# Shaping a minibinder against an Hsp90 activator homologue domain

How can a small protein grip a surface that mixes greasy side chains, exposed backbone and charged groups? Nonpolar patches need partners of matching shape, while any polar group that is covered needs a replacement for the water it loses. Here that problem is posed by the helices and loops of an Activator of Hsp90 ATPase homologue 1/2-like C-terminal domain-containing protein from Micrococcales.

Target sequence: MAAATAPLVKTFAVPVPPEHAFAVFVDELAAWWPLGAFSVGGETSTAAFERDSDGRAVRLVETLADGTTTDWGRVTRWDPPHAVAFTWHPGERADAATDVEVTFSPSGEGTDVVLTHSGWSARHDGAGARERYDGGWELVLAPFAEHAGGSG

Starting binder, 69 residues: MRRFEDYTKREQRRIRAAVELLRKMPEEKRERLVASFRRQAERPPAGGSNDPFDGPDFYDVAEVFLEEQ

Predicted complex (target, then binder):
Amino acid sequence: MAAATAPLVKTFAVPVPPEHAFAVFVDELAAWWPLGAFSVGGETSTAAFERDSDGRAVRLVETLADGTTTDWGRVTRWDPPHAVAFTWHPGERADAATDVEVTFSPSGEGTDVVLTHSGWSARHDGAGARERYDGGWELVLAPFAEHAGGSG
Amino acid sequence: MRRFEDYTKREQRRIRAAVELLRKMPEEKRERLVASFRRQAERPPAGGSNDPFDGPDFYDVAEVFLEEQ
């Protein structure tokens, strides 16, 4: 069924301006991403958007405790403070990648955040993977929303 | 489905970390996630993917959470 591989969409609001929400997502990734549960190296890893010499984000990279690196994805859209998009292929070859886009839109004094994860139809077991990521993104995005929106 | 003690120590730590995330969720969302993860465990990944964020250990998170209640 076509719906089983349709884009996966997560929407939520945070009570801070888009510039703040975007900066938290991109520049404070290691502070909010639950690395103990969702990483190659576990809680001793860190993760970051790697920047090029022009200051643009180019890759999403995990660095393990021993200093080795592994890519989670390659940035395909860099439009601060409104959007970042990247391929998603942790532990996989790049030709098996899916795509993630995160947008940050003003909503009152806060921000509507929309994460869209697409490309499931081309992935091995894409419908199954989509369903599993549906739950996984809930576990990942809750810490983001708390970190971005809370003073604590 | 593998038993928790049959996972490596690294896999066990990952499962525990995910269980802690699940515990922090608001109750209604947590209940929906637990139900969803249990349904998915009936059809585990077919294999052929090396995605560390989509492994069989992830599907045991709901069962470990329920056993520890």
């Amino acid at each position: 069924m076509a719906a089983a591989t349709a884009p996966l969409v997560k929407t939520f609001a945070v009570p801070v301006p888009p510039e703040h929400a975007f900066a938290v997502f991109v520049d404070e990734l290691a502070a909010w991403w639950p690395l103990g549960a969702f990483s190659v190296g576990g809680e001793t890893s860190t993760a970051a958007f790697e920047r090029d010499s022009d200051g643009r984000a180019v890759r999403l990279v995990e660095t393990l405790a021993d200093g080795t690196t592994t890519d989670w994805g390659r940035v395909t859209r860099w439009d601060p403070p409104h959007a970042v998009a990247f391929t998603w292929h942790p532990g996989e070859r790049a030709d098996a990648a899916t795509d993630v886009e995160v947008t940050f839109s003003p909503s009152g004094e806060g921000t509507d955040v929309v994460l869209t994860h697409s490309g499931w139809s081309a992935r091995h077991d894409g419908a199954g993977a989509r369903e599993r990521y549906d739950g996984g993104w809930e576990l990942v995005l809750a810490p983001f929303a708390e970190h971005a929106g809370g003073s604590g | 489905m593998r038993r928790f003690e049959d996972y490596t120590k690294r896999e066990q730590r990952r499962i525990r970390a995910a269980v802690e995330l699940l515990r922090k969720m608001p109750e209604e969302k947590r209940e929906r996630l637990v139900a969803s993860f249990r349904r998915q465990a009936e059809r585990p990944p077919a294999g052929g993917s090396n995605d560390p964020f989509d492994g069989p250990d992830f599907y045991d998170v709901a069962e470990v959470f329920l056993e520890e209640q």

All structures and binding effects described here are computed predictions, not laboratory measurements. Mutations are always in the binder, and each variant is compared with its parent, the best design so far.

## 1. Ala18Gln and Leu22Ala

In the binder's first helix, Ala18 grazes target Ala37 and Leu139, and Leu22 packs against target Leu139. Changing them to Gln and Ala produces looser predicted binding, so the parent stays.

Gln18 hydrogen-bonds to the backbone of target Ala37, but Ala22 hardly reaches target Leu139, and binder Phe37 loses hold of it too. The new polar contact may not repay the lost nonpolar packing.

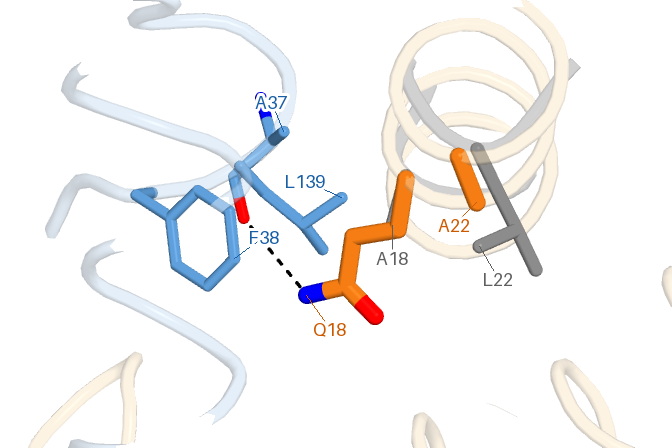
Ala18Gln and Leu22Ala near target Ala37, Phe38 and Leu139, with old side chains gray, new ones orange and target residues blue. These views use one predicted model apiece and draw its polar contacts as dashes; a bond that most other predictions lack is treated as absent in the text.

## 2. Leu21Asn and Gly48Ser

Binder Leu21 rests on target Pro34, Phe38 and Leu139, while the loop residue Gly48 has no lasting contact. Probably, Leu21Asn with Gly48Ser leaves the binder holding the target far less tightly. Neither is kept.

Of those three partners, Asn21 retains only Pro34, and Ser48 finds none. A polar amide is presumably a poor match for this hydrophobic patch.

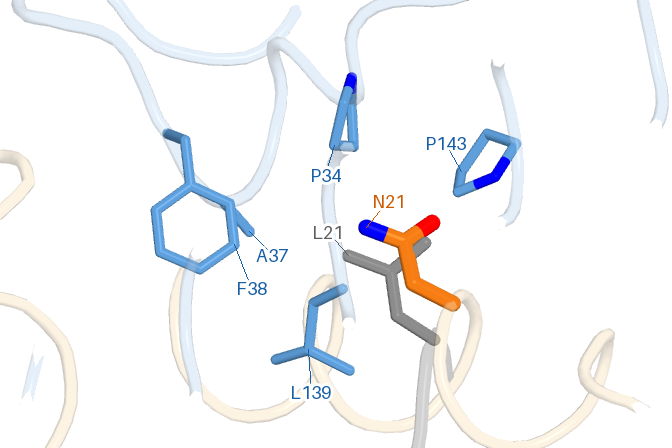
Leu21Asn with target Pro34, Ala37, Phe38, Leu139 and Pro143.

## 3. Met25Leu and Gly47Phe

Met25, just after the binder's first helix, lies against target Glu138 and Ala142; Gly47 has no steady partner. From what the model says, Met25Leu with Gly47Phe likely has no real effect on binding, and the parent stays.

Leu25 only brushes the target, and Phe47 makes no stable contact. The methionine's packing appears to contribute little.

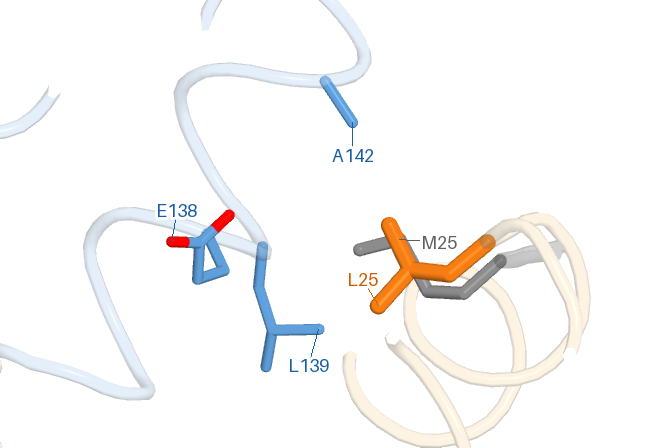
Met25Leu beside target Glu138, Leu139 and Ala142.

## 4. Ala17Val and Ala18Leu

Binder Ala17 sits on target Gly36 and Ala37, with Ala18 at the fringe of the interface. In terms of binding, Ala17Val with Ala18Leu presumably puts the binder on par with the parent, which is retained.

Val17 keeps the same partners and Leu18 packs on target Ala37 and Phe38, but binder Leu21 loses Phe38. The added bulk seems to redistribute packing without improving it.

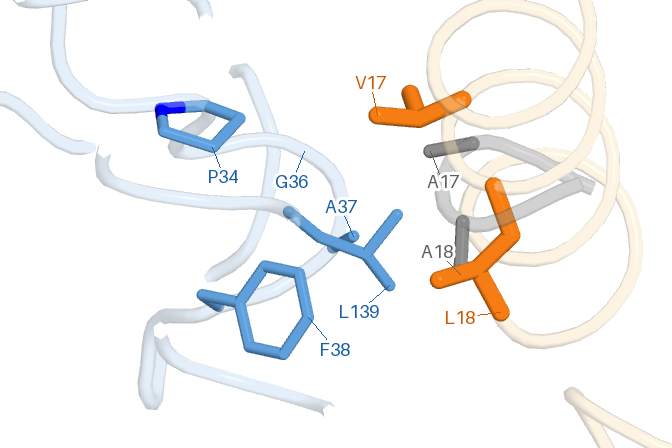
Ala17Val and Ala18Leu near target Pro34, Gly36, Ala37, Phe38 and Leu139.

## 5. Arg13Pro and Phe37Gln

Binder Arg13 has no steady contact, whereas Phe37, in the second helix, covers target Gly135 and Leu139. With Arg13Pro and Phe37Gln, predicted recognition of the target is poorer than in the parent. Both are dropped.

Gln37 loses contact, and Pro13 merely grazes target Gly36. Glycine leaves a helix surface exposed for a flat ring to cover, which may explain the loss, although a proline in the binder's first helix could also hurt.

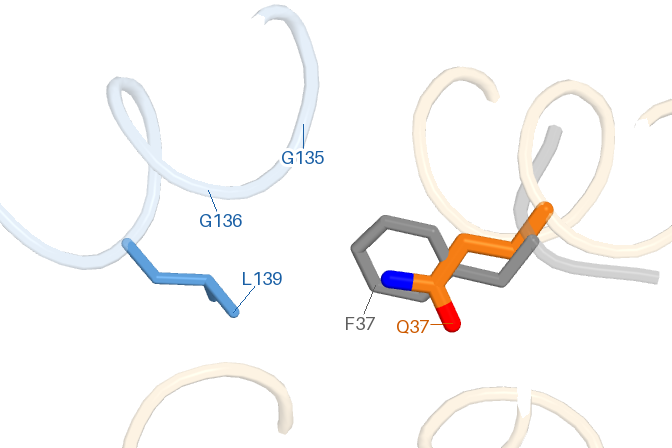
Phe37Gln opposite target Gly135, Gly136 and Leu139.

## 6. Gln40Leu and Phe58Tyr

Binder Gln40 lies along target Glu131 and Arg132, and Phe58, in the third helix, touches target Phe38. The Gln40Leu, Phe58Tyr variant is predicted to engage the target more strongly than the parent does, and becomes the new parent.

Leu40 keeps the same neighbours, while Tyr58 adds target Arg132 and Gly136. Tyrosine plausibly suits this spot by preserving ring packing while offering a hydroxyl to a polar surface, though the two mutations are not separated here.

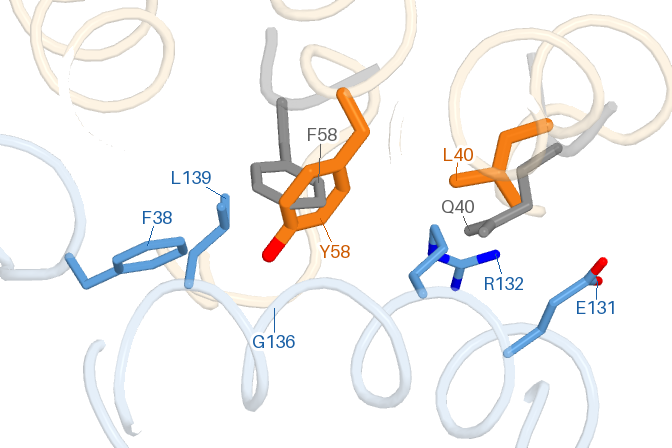
Phe58Tyr and Gln40Leu with target Phe38, Glu131, Arg132, Gly136 and Leu139.

## 7. Phe37Thr and Pro52Phe

Binder Phe37 covers target Gly135 and Leu139, and Pro52, in the long loop, meets target Ser39, Val40 and Pro90. Together, Phe37Thr and Pro52Phe produce looser predicted binding, and the parent stays.

Phe52 reaches an aromatic cluster that includes target Trp33, Trp72 and Trp88, but Thr37 loses contact and binder Phe53 gives up Trp88. The new ring may compete with its neighbour, or simply fail to offset the loss at position 37.

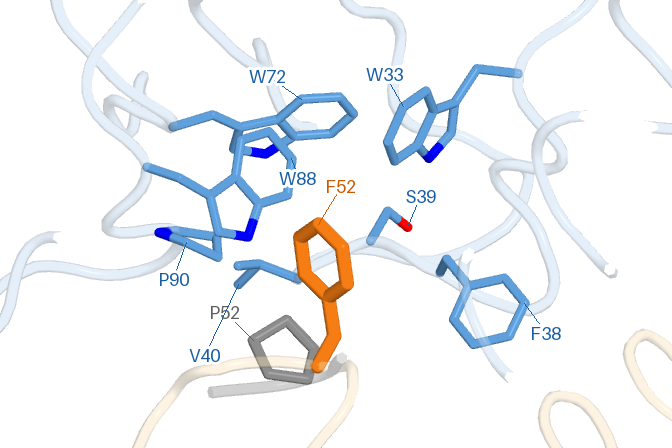
Pro52Phe among target Trp33, Phe38, Ser39, Val40, Trp72, Trp88 and Pro90.

## 8. Asn50Lys and Pro56Met

Binder Asn50 touches target Glu92 and forms a backbone hydrogen bond with it; Pro56 has no steady partner. Probably, Asn50Lys with Pro56Met leaves the binder holding the target more tightly. Both pass into the new parent.

Lys50 lies on target Gly91, with no salt bridge to Glu92. Met56 reaches target Ala37 and Phe38, and binder Asp54 gains a backbone hydrogen bond with target Arg132. Extra nonpolar coverage is a plausible cause, but neither mutation is tested alone.

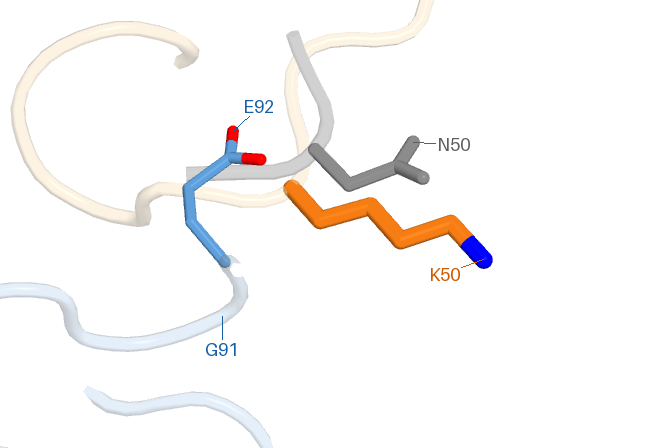
Asn50Lys beside target Gly91 and Glu92.

## 9. Arg30Gln and Ala46Pro

Binder Arg30 has no lasting contact, and the loop residue Ala46 just brushes target Arg132. According to the model, Arg30Gln with Ala46Pro likely leaves binding unchanged, so neither is kept.

Gln30 stays unengaged. Pro46 meets target His124 and Asp125, but binder Leu22 and Met25 each lose a contact, so gains and losses may cancel.

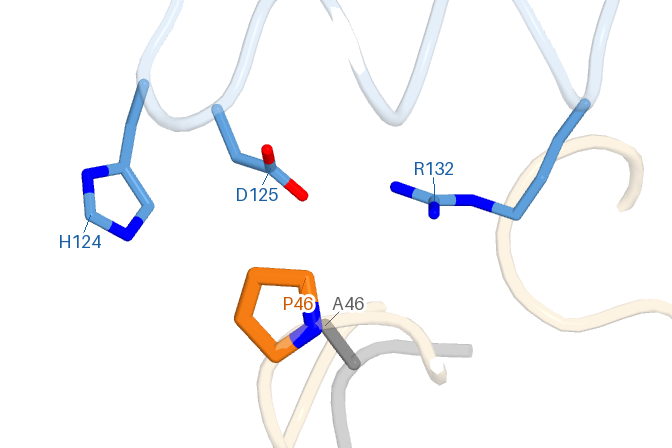
Ala46Pro near target His124, Asp125 and Arg132.

## 10. Leu40Ile and Asp51Met

Binder Leu40 packs on target Glu131. Asp51, in the long loop, forms a salt bridge with target Arg123 and a hydrogen bond with target Tyr133. For binding, Leu40Ile with Asp51Met presumably makes the binder far inferior to the parent, which stays.

Ile40 still packs in the same place, but Met51 holds no steady contact. The likely cause is loss of the carboxylate, since methionine can replace neither polar interaction.

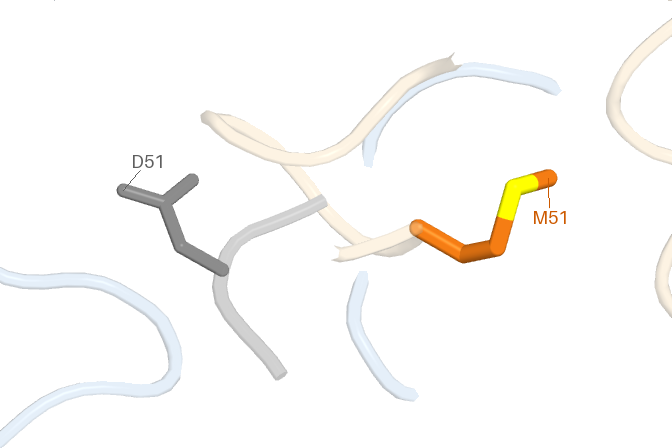
Asp51Met, with the old binder laid onto the new pose and no target residue near enough to draw.

## 11. Met25Leu and Leu40Gln

Binder Met25 now rests on target Leu139 and Ala142, and Leu40 on target Glu131. With Met25Leu and the reversion Leu40Gln, predicted recognition is about equal to the parent's. Neither is kept.

Both new side chains only skim the target. That leucine can go without evident cost suggests Tyr58 supplied more of the gain in variant 6.

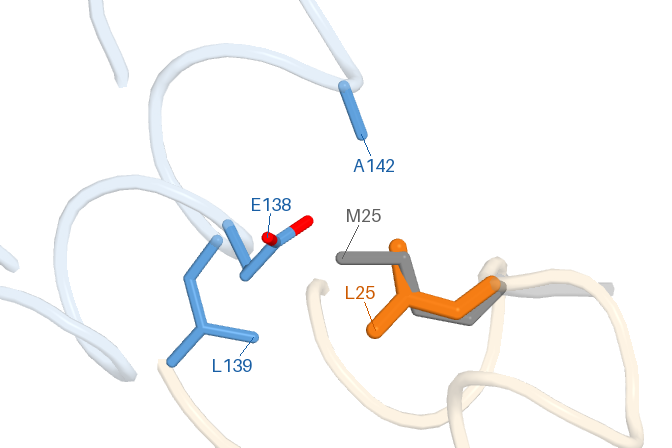
Met25Leu near target Glu138, Leu139 and Ala142.

## 12. Met25Leu and Arg43Asn

Met25Leu, at the same site on target Leu139 and Ala142, is now paired with Arg43Asn, in a loop residue that forms a salt bridge with target Glu131. This variant is predicted to engage the target about as strongly as the parent, which is retained.

Leu25 again makes only slight contact, and Asn43 forms a backbone hydrogen bond with target Arg132. The salt bridge appears replaceable, perhaps because water competes for both charges.

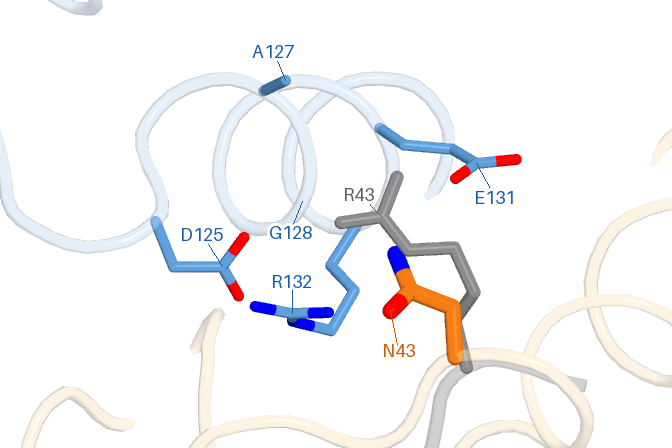
Arg43Asn with target Asp125, Ala127, Gly128, Glu131 and Arg132.

## 13. Asp54Trp and Tyr58Gln

Binder Asp54 forms salt bridges with target Arg123 and Arg132. Tyr58 packs on target Phe38, Arg132 and Gly136 and hydrogen-bonds to the Arg132 backbone. Asp54Trp with Tyr58Gln produces looser predicted binding, and both are dropped.

Trp54 trades the salt bridges for packing around target Ala129. Gln58 preserves the hydrogen bond but loses target Phe38 and Gly136. The missing ring, the missing charge or the tryptophan's bulk could each contribute.

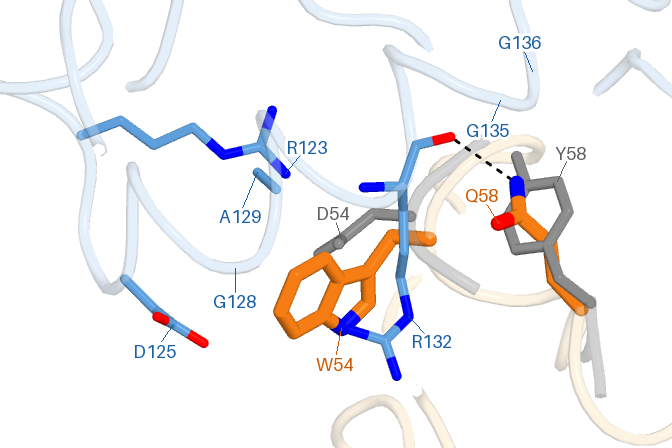
Asp54Trp and Tyr58Gln near target Arg123, Asp125, Gly128, Ala129, Arg132, Gly135 and Gly136.

## 14. Asp54Val and Glu67Ala

Binder Asp54 pairs with the same two target arginines, while Glu67, in the third helix, has no steady contact. Probably, Asp54Val with Glu67Ala leaves the binder holding the target just as tightly. The parent stays.

Val54 packs on target Ala129 and Tyr133, and Ala67 remains unengaged. Compact packing can apparently stand in for these salt bridges, so the missing charge alone is unlikely to explain variant 13.

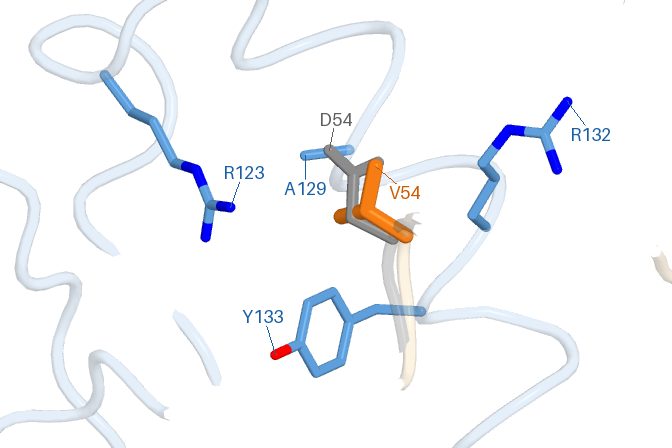
Asp54Val with target Arg123, Ala129, Arg132 and Tyr133.

## 15. Leu21Tyr and Lys50Tyr

Binder Leu21 sits on target Pro34, Phe38 and Leu139, and Lys50 on target Gly91. From what the model says, Leu21Tyr with Lys50Tyr likely diminishes binding sharply. Neither is kept.

Tyr50 retains target Gly91 and adds Arg93, whereas Tyr21 touches target Pro34 and Pro143 but loses Phe38 and Leu139. The ring probably cannot fit where leucine does.

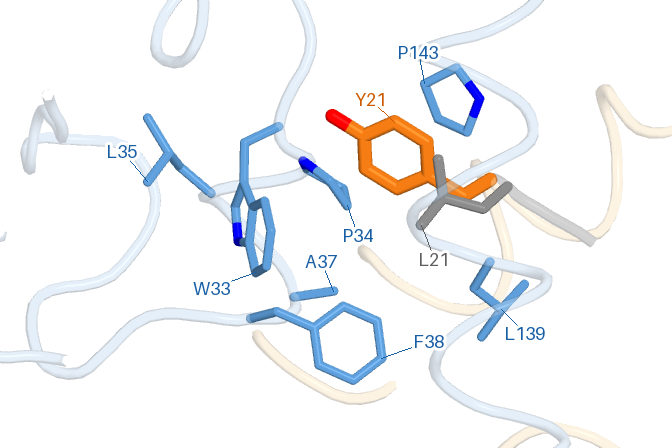
Leu21Tyr among target Trp33, Pro34, Leu35, Ala37, Phe38, Leu139 and Pro143.

## 16. Leu21Phe and Phe37Trp

Binder Leu21 and Phe37 share target Leu139, with the former also on target Pro34 and Phe38 and the latter on target Gly135. For binding, Leu21Phe with Phe37Trp presumably makes the binder far inferior to the parent, which stays.

Trp37 keeps both partners, but Phe21 moves to target Ala142, Pro143 and Glu146, and binder Ala17 and Leu22 lose their packing. The first helix seems displaced, again suggesting that shape matters at position 21 as well as hydrophobicity.

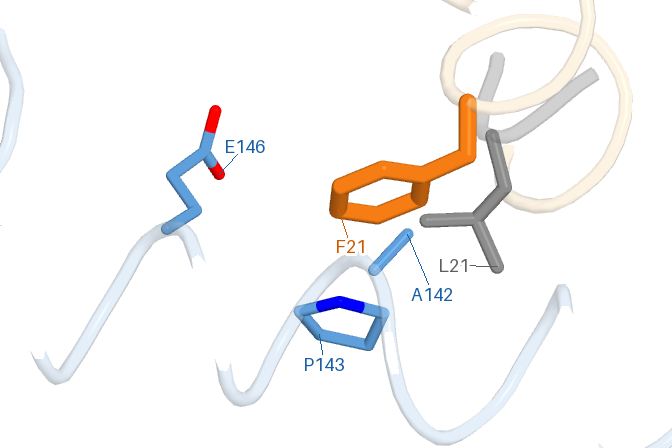
Leu21Phe with target Ala142, Pro143 and Glu146, the old binder laid onto the new pose.

## 17. Phe37Ile and Pro45Gln

Binder Phe37 covers target Gly135 and Leu139, while the loop residue Pro45 grazes target Arg132. With Phe37Ile and Pro45Gln, predicted recognition is far poorer than in the parent. Both are dropped.

Gln45 remains peripheral, and Ile37 loses contact, although binder Leu33 moves onto both vacated target residues. Isoleucine presumably lacks the ring's reach, and removing proline may also loosen the loop.

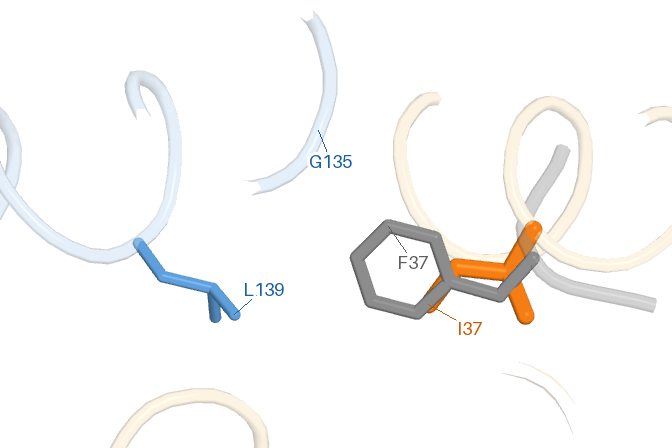
Phe37Ile opposite target Gly135 and Leu139.

## What the predictions favor

The best design is variant 8, carrying Gln40Leu, Asn50Lys, Pro56Met and Phe58Tyr. It is predicted to bind far better than the starting design, with a confidently modelled interface.

Final sequence: MRRFEDYTKREQRRIRAAVELLRKMPEEKRERLVASFRRLAERPPAGGSKDPFDGMDYYDVAEVFLEEQ

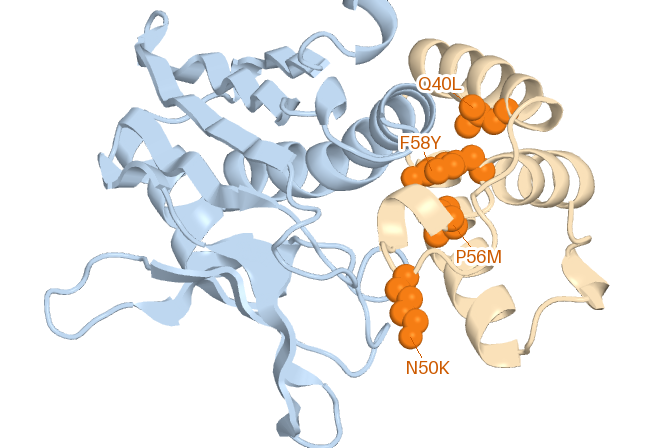
The final complex, with the target pale blue, the binder pale orange and side chains that differ from the start as orange spheres.

The predictions favor close nonpolar coverage of target Phe38 and Leu139. Binder position 21 appears to need leucine's size and shape, supported by Leu22, and position 37 a phenylalanine ring over target Gly135. Tyr58 combines ring packing with a backbone hydrogen bond, and Met56 extends the coverage to target Ala37. Binder Phe53, never mutated, nestles among target Trp33, Phe38, Trp88, Tyr133 and Trp137.

Among the charges, the strongest case is for binder Asp51, paired with target Arg123 and Tyr133. Binder positions 25, 40, 43 and 54 accept at least some substitutions with little predicted change.

Because mutations come in pairs, individual roles remain inferences. Still, the predictions argue against polar or aromatic residues at binder position 21, smaller nonaromatic residues at 37, loss of the carboxylate at 51, and new contacts bought at the expense of the central packing.